# Fitting an antibody to the strands and loops of a DUF2344 protein

How does a binder grip a surface that water already suits so well? The site on this DUF2344 domain-containing protein from Candidatus Omnitrophota mixes acidic and basic side chains with a few nonpolar ones. Any polar group that a binder covers gives up water and needs something in return.

Our binder is an antibody Fv with chains VH and VL, each numbered sequentially rather than by an antibody scheme. All structures here are modelled and all outcomes are computed from them, not measured.

Target sequence: MSICYDATFHKKGEMVYISHLDLMTLFRRAIRRAALPFVLTGGFTPRVKISIPRALKLGRESNREEMSFWLTEEMPAERIAELMNRELPEGIRVVEIHEGCGTKRG

Starting design: VH: EVTLKESGPALVKPTQTLTLTCTFSGFSLSKGGAGTGWIRQPPGKALEWLANIEINNEKYYNPSLKNRLTISKDTSKNQVVLTMTNMDPVDTATYYCARLYRGSFGVWGQGTMVTVSS VL: DIQMTQSPSSLSASVGDRVTITCLASEDIYNLLAWYQQKPGKAPKLLIYAADNLYSGVPSRFSGSGSGTDYTLTISSLQPEDFATYYCQQNDKFPFTFGGGTKVEIK

Backbone model:
Amino acid sequence: MSICYDATFHKKGEMVYISHLDLMTLFRRAIRRAALPFVLTGGFTPRVKISIPRALKLGRESNREEMSFWLTEEMPAERIAELMNRELPEGIRVVEIHEGCGTKRG
Amino acid sequence: EVTLKESGPALVKPTQTLTLTCTFSGFSLSKGGAGTGWIRQPPGKALEWLANIEINNEKYYNPSLKNRLTISKDTSKNQVVLTMTNMDPVDTATYYCARLYRGSFGVWGQGTMVTVSS
Amino acid sequence: DIQMTQSPSSLSASVGDRVTITCLASEDIYNLLAWYQQKPGKAPKLLIYAADNLYSGVPSRFSGSGSGTDYTLTISSLQPEDFATYYCQQNDKFPFTFGGGTKVEIK
């Protein structure tokens, strides 16, 4: 069983130049180091399951970037954010977490 | 059902400090995944953003009101508090608190009218 | 600061009309735009977030569109309960800023 969470994060400072691939790696590392009960992707090379559907604009600060992640059990959103933010570098900060990804439009 | 209610004085004299409290019902701030903002609206005028307090106590303020605003939360009382110093008649407005939803203000309190006059 | 310019400032329309309201940002806001409805004496209500996402409980006659600096709120068939003032708001960059509002009156 997996539970999907949507997160909103800030991108500031020197982190405005982070590549999409490096951002994926950064979040996967943060989730693992936070000891969150993460879900792995299937296949030959399992990784922490996350989604960052849009590449960030390089060189621009942003207050509202989006990513999704999956956990094997429910956790309080504020606690998830606290644990993740301890492991994220200066310039990347999670500011919102909501349970349930992809609510149908309408 | 989540509801927010603003409370504080209806009348404030110039130079005094305004303290407004936003109380949440039907939701626990300690379990919340989103921040809270304060917005004001002078009579007959547009909305103006004042401050946000995000999860993990990150705080953001409208720089046009620099050093006059302080936002905090008390999760044990399920409250978010805004303090605004050195009030002036131009600060007369309805003050709203609202809970963030994906970066926008999803649930609003009913608002509280604050009049600043001698 | 990002300035938000709404047009028109007011309009009158009949029940059943298609109504559009425009919001222009002074710079690209990357679809980080909300639309609010406010009735006299009441708090605003969120209609649309992130340019085109309908907030929970909002009737499907409301829709948002646009990109870059140009954004539009559309009411496909105006209803009597849609008499209100509508505000756009960007949440891309602090300080968050609102448009000046568009007052919609029903004939």

Each mutant is built on, and compared with, the best design so far, which we call the baseline.

## 1. VH Y101L

Is the interaction with the target likely to be reinforced by VH Y101L? No, it is predicted to be undermined, and the baseline stays. This CDR-H3 edit trades an aromatic ring and its hydroxyl for a branched hydrocarbon, so perhaps the ring matters. Neither the starting design nor the mutant can be placed reliably on the target, so contacts cannot confirm this.

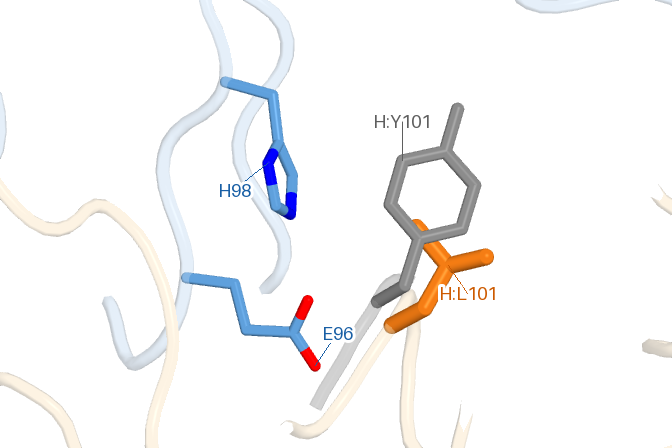
VH Y101L is shown with target E96 and H98, with the old side chain gray, the new one orange and target residues blue. The close-ups each come from a single predicted structure, whose polar contacts are dashed; the text counts only contacts that most of the models share.

## 2. VH I55F

Does the VH I55F mutant lose predicted affinity for the target? Yes, affinity is lost in the model, so we keep isoleucine. This CDR-H2 position stays nonpolar but becomes larger and flatter. Shape may be the difficulty, although the binding geometry is too uncertain to say.

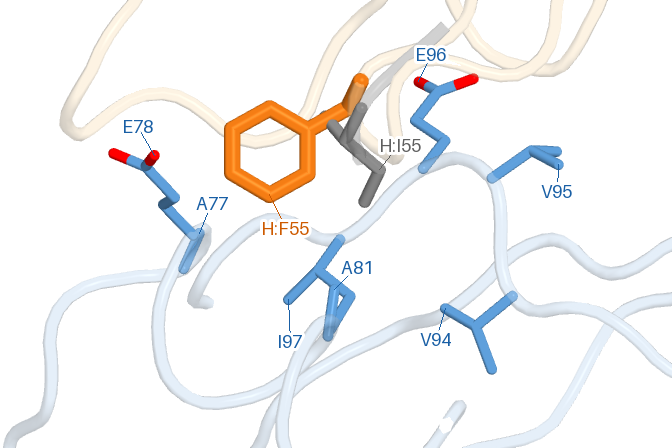
VH I55F is shown with target A77, E78, A81 and V94 to I97.

## 3. VH A34N

Does VH A34N reduce the binder's predicted affinity? Yes, computed affinity seems to decrease, and alanine stays. A methyl group in CDR-H1 becomes a larger, polar amide, which is generally costly to bury without hydrogen-bond partners. With no dependable model of either complex, that remains conjecture.

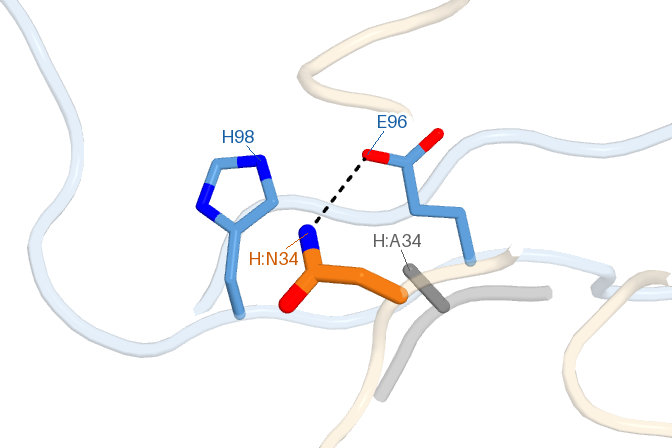
VH A34N appears with target E96 and H98.

## 4. VL F94D

Is the interaction likely to be reinforced by VL F94D? No, the prediction leaves it about as it is, and the baseline is unchanged. Replacing an aromatic ring in CDR-L3 with a carboxylate is drastic chemistry. But neither design has a settled position on the target, so the tie says little about what this residue can contribute.

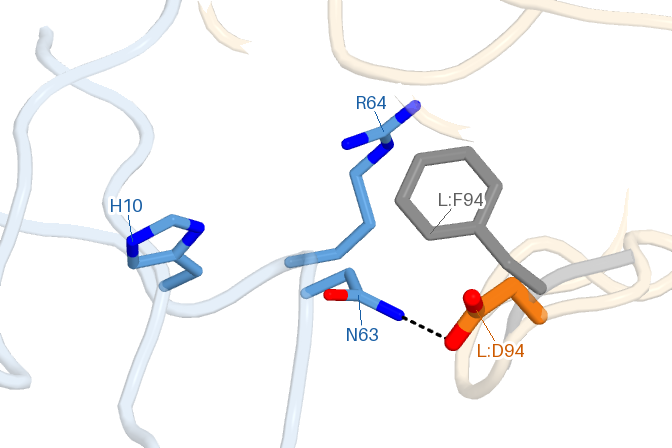
VL F94D is drawn with target H10, N63 and R64.

## 5. VH G33H

Does the VH G33H mutant lose predicted affinity? Yes, a loss is predicted, and histidine is set aside. The edit puts an imidazole ring where CDR-H1 has no side chain. The ring may be too bulky, but we have no trustworthy contacts to check.

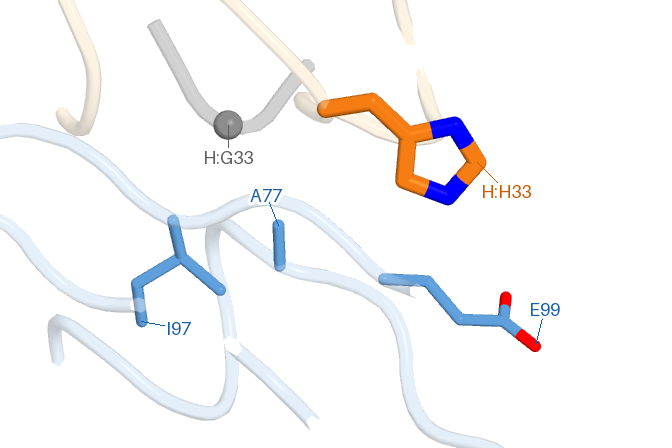
VH G33H is shown with target A77, I97 and E99.

## 6. VH N56R

Does VH N56R reduce the binder's modelled affinity? Yes, it seems to fall in the model, so asparagine remains. A short, neutral amide in CDR-H2 becomes a long, positive side chain. The complex is still poorly defined, and we cannot separate the effect of length from that of charge.

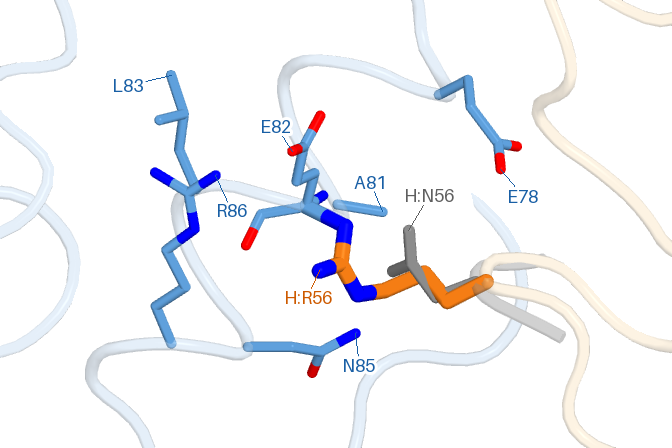
VH N56R appears with target E78, A81, E82, N85 and R86.

## 7. VH G103E

Is the interaction likely to be reinforced by VH G103E? No, it is expected to weaken, and the edit is dropped. Glutamate brings a negative charge into CDR-H3. That charge may be unwelcome here, though no reliable structure shows what it meets.

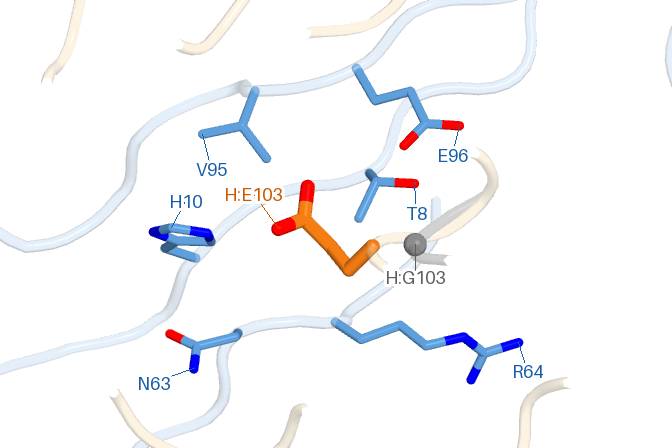
VH G103E is drawn with target T8, H10, N63, R64, V95 and E96.

## 8. VH I55N

Does the VH I55N mutant lose predicted affinity? Yes, computed affinity is lost, and the baseline holds. Asparagine makes this CDR-H2 position smaller and polar. Since phenylalanine also does worse, the position may prefer a branched hydrocarbon, an inference from the outcomes alone.

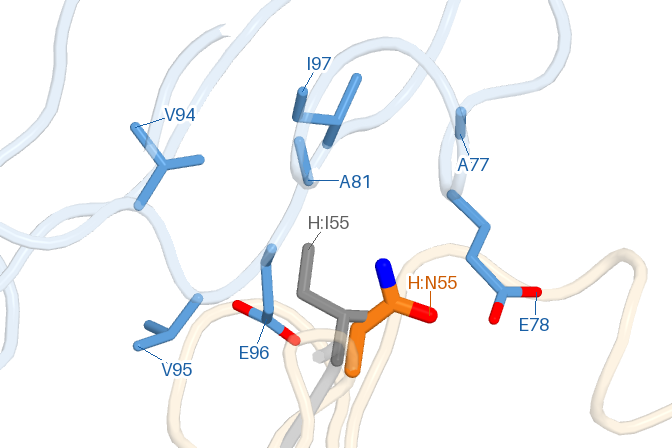
VH I55N is shown with target A77, E78, A81 and V94 to I97.

## 9. VH I55R

Does VH I55R reduce the binder's predicted affinity? Yes, modelled affinity seems to decrease, and isoleucine stays. Aromatic, polar and positive replacements all fall short of it. Both its shape and its nonpolar character probably count, although none of these complexes is defined well enough to show how.

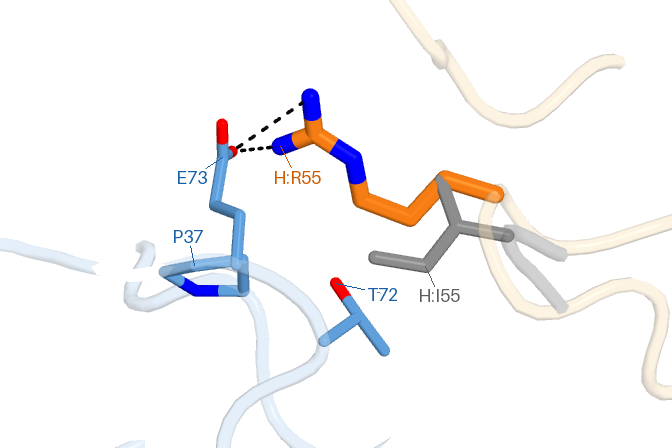
VH I55R appears with target P37, T72 and E73, with the old binder laid onto the mutant's pose.

## 10. VL L32D

Is the interaction likely to be reinforced by VL L32D? Yes, it is predicted to be greatly reinforced, and this mutant becomes the baseline.

With leucine at this CDR-L1 position, the antibody has no clear placement. With aspartate, we can read an interface: VL D32 forms salt bridges with target K57 and R64 and rests against R64. Leucine has nothing to offer the charges on these loop residues, whereas a carboxylate complements them. That pairing plausibly anchors the antibody in one orientation.

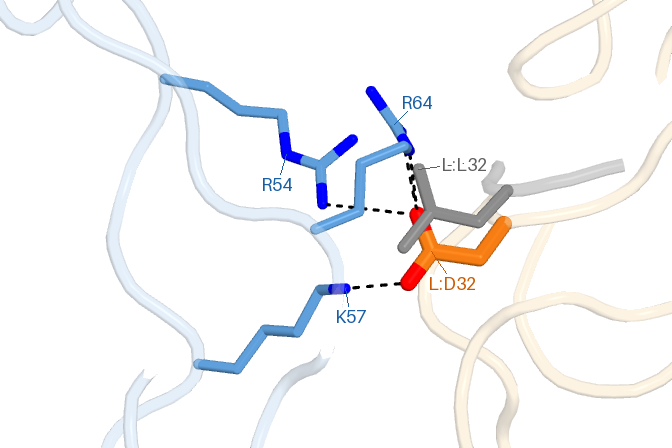
VL L32D is drawn with target R54, K57 and R64.

## 11. VL Y30F

Does the VL Y30F mutant lose predicted affinity? No, affinity is roughly preserved in the model, and without a gain we keep tyrosine. The edit removes only a hydroxyl from CDR-L1. Either ring lies against target K57 and R60, whose long side chains offer packing surface as well as charge. The hydroxyl therefore appears to add little.

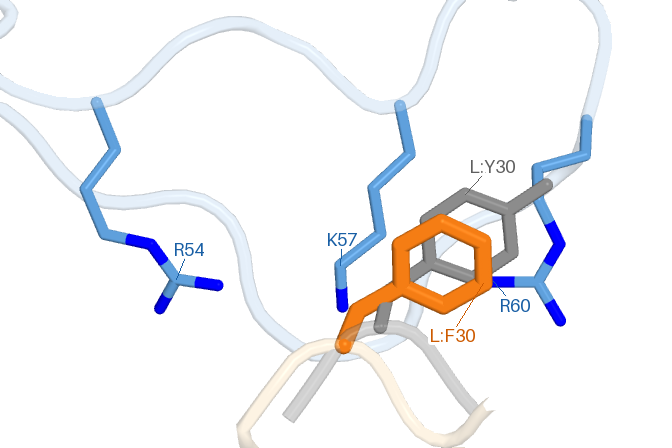
VL Y30F is shown with target R54, K57 and R60.

## 12. VH Y101T

Does VH Y101T reduce the binder's predicted affinity? Yes, computed affinity seems to drop sharply, so tyrosine stays. In the baseline, this CDR-H3 residue only grazes target E96 and H98, and threonine retains just a faint contact with E96.

So small a change in contacts does not explain so large a loss. Recall that leucine also does worse here. The aromatic ring may help support the shape of CDR-H3, a job that smaller side chains could do less well.

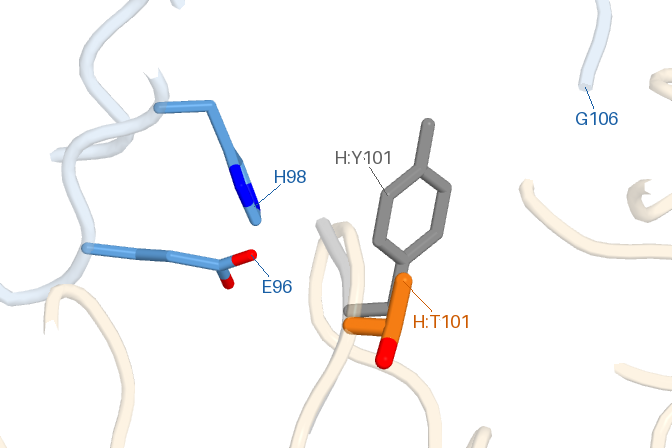
VH Y101T appears with target E96, H98 and G106.

## 13. VH G33A

Is the interaction likely to be reinforced by VH G33A? Yes, a large gain is predicted, and the edit joins VL L32D in the baseline. Glycine in CDR-H1 already makes a backbone-to-backbone hydrogen bond with I97, on a target strand. Alanine keeps that bond and sets its methyl group against A77 and E78, on a target helix. It probably fills a small space while stiffening the loop, without the bulk of histidine.

The interface also shifts elsewhere. VH K31 gains a main-chain hydrogen bond with target E99, while VH E54 leans on target H10 and VH E58 hydrogen-bonds to it. VH I55 loses its packing against target A81 and E96, and VH K73 loses its salt bridge with target E78. The benefit may reflect this whole adjustment.

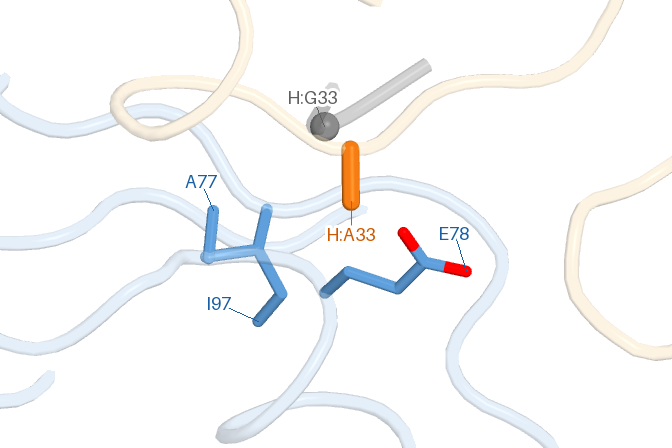
VH G33A is drawn with target A77, E78 and I97.

## 14. VH G103M

Does the VH G103M mutant lose predicted affinity? No, it gains affinity in the model and becomes the baseline. The backbone at this CDR-H3 position hydrogen-bonds to target E96 both before and after, and methionine adds packing against target H10, N63 and R64. Its flexible, uncharged chain seems to suit this mixed surface. Glutamate, tried on the starting design, may instead suffer from bringing a like charge near target E96.

Meanwhile, VH E54 takes over from VH E58 in hydrogen-bonding to target H10. VH E58 also gives up its salt bridge with target K12, and VH Y60 no longer rests on target H10.

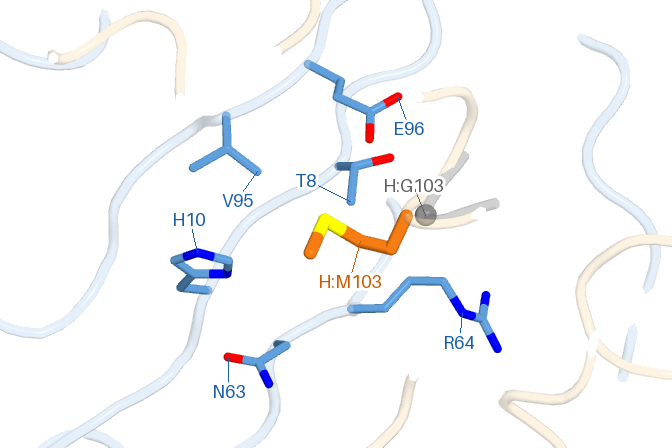
VH G103M is shown with target T8, H10, N63, R64, V95 and E96.

## 15. VL D32Y

Does VL D32Y reduce the binder's predicted affinity? Yes, modelled affinity seems to fall steeply, and we keep aspartate. Tyrosine does find partners: it lies against target R64 and hydrogen-bonds to that residue's backbone and to target E65. But the salt bridges with target K57 and R64 disappear, and VH M103 loses its packing against target H10 and N63. With leucine and tyrosine both far behind aspartate, a compact negative side chain looks like the requirement.

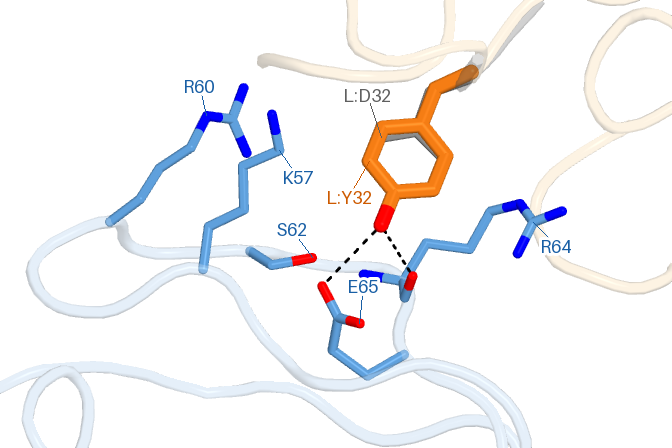
VL D32Y appears with target K57, R60, S62, R64 and E65.

## 16. VH G35R

Is the interaction likely to be reinforced by VH G35R? No, it is predicted to be severely undermined, and glycine stays. This CDR-H1 glycine just brushes target V95, yet with arginine the antibody can no longer be placed with confidence. There is probably no room for a long, charged side chain. A light contact need not mean that there is space to fill.

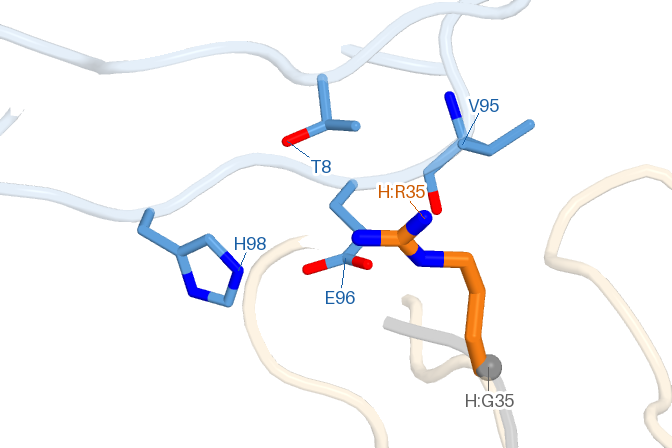
VH G35R is drawn with target T8, V95, E96 and H98, with the mutant laid onto the baseline's pose.

## 17. VH A33Y

Does the VH A33Y mutant lose predicted affinity? Yes, a loss is computed, so alanine remains. Tyrosine still meets target A77 and E78 and keeps the backbone hydrogen bond with target I97, so the contacts do not account for the difference. Taken with histidine, it suggests that a ring is more than this position comfortably holds.

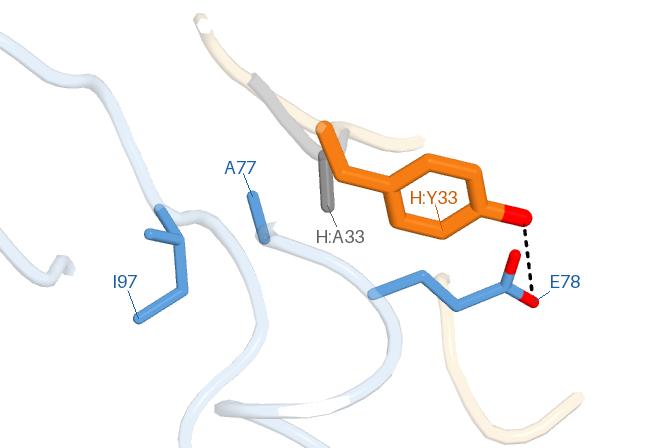
VH A33Y is shown with target A77, E78 and I97.

## What this target wants from a binder

The best design of the series carries VL L32D and VH G33A/G103M. It is predicted to bind far better than the start, through a confidently modelled interface.

Final design: VH: EVTLKESGPALVKPTQTLTLTCTFSGFSLSKGAAGTGWIRQPPGKALEWLANIEINNEKYYNPSLKNRLTISKDTSKNQVVLTMTNMDPVDTATYYCARLYRMSFGVWGQGTMVTVSS VL: DIQMTQSPSSLSASVGDRVTITCLASEDIYNDLAWYQQKPGKAPKLLIYAADNLYSGVPSRFSGSGSGTDYTLTISSLQPEDFATYYCQQNDKFPFTFGGGTKVEIK

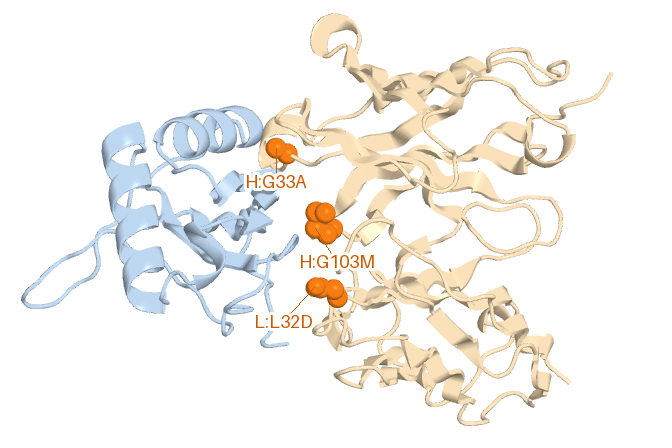
The whole final complex is shown with the target pale blue, the binder pale orange and side chains that differ from the start as orange spheres.

At the target's basic loop residues, the predictions favor negative charge. VL D32 pairs with target K57 and R64, and the untested VL D92 pairs with target R60. Beside them, tyrosine and phenylalanine serve about equally at VL 30. VL K93 sits close to the like charge of target R60, but no mutant tests whether that matters.

Along the target's strands, they favor backbone hydrogen bonds supported by uncharged side chains of suitable size. VH 33 does best with a small alanine, which bonds to target I97 and touches the helix. VH 103 does best with a flexible methionine, which bonds to target E96 and reaches H10, N63 and R64. Tyrosine is preferred at VH 101, against target H98, and isoleucine at VH 55, against target V95. Around these, VH K31 forms salt bridges with target E74 and E99, and VH R102 with target D6 and E66, though neither position is varied here.

The predictions argue against removing the charge at VL 32, placing rings at VH 33, putting glutamate at VH 103, or shrinking VH Y101. They also favor keeping alanine over asparagine at VH 34, and keeping arginine out of VH 35, 55 and 56. Overall, they reward matching the target's charges locally and adding only as much side chain as each position has room for.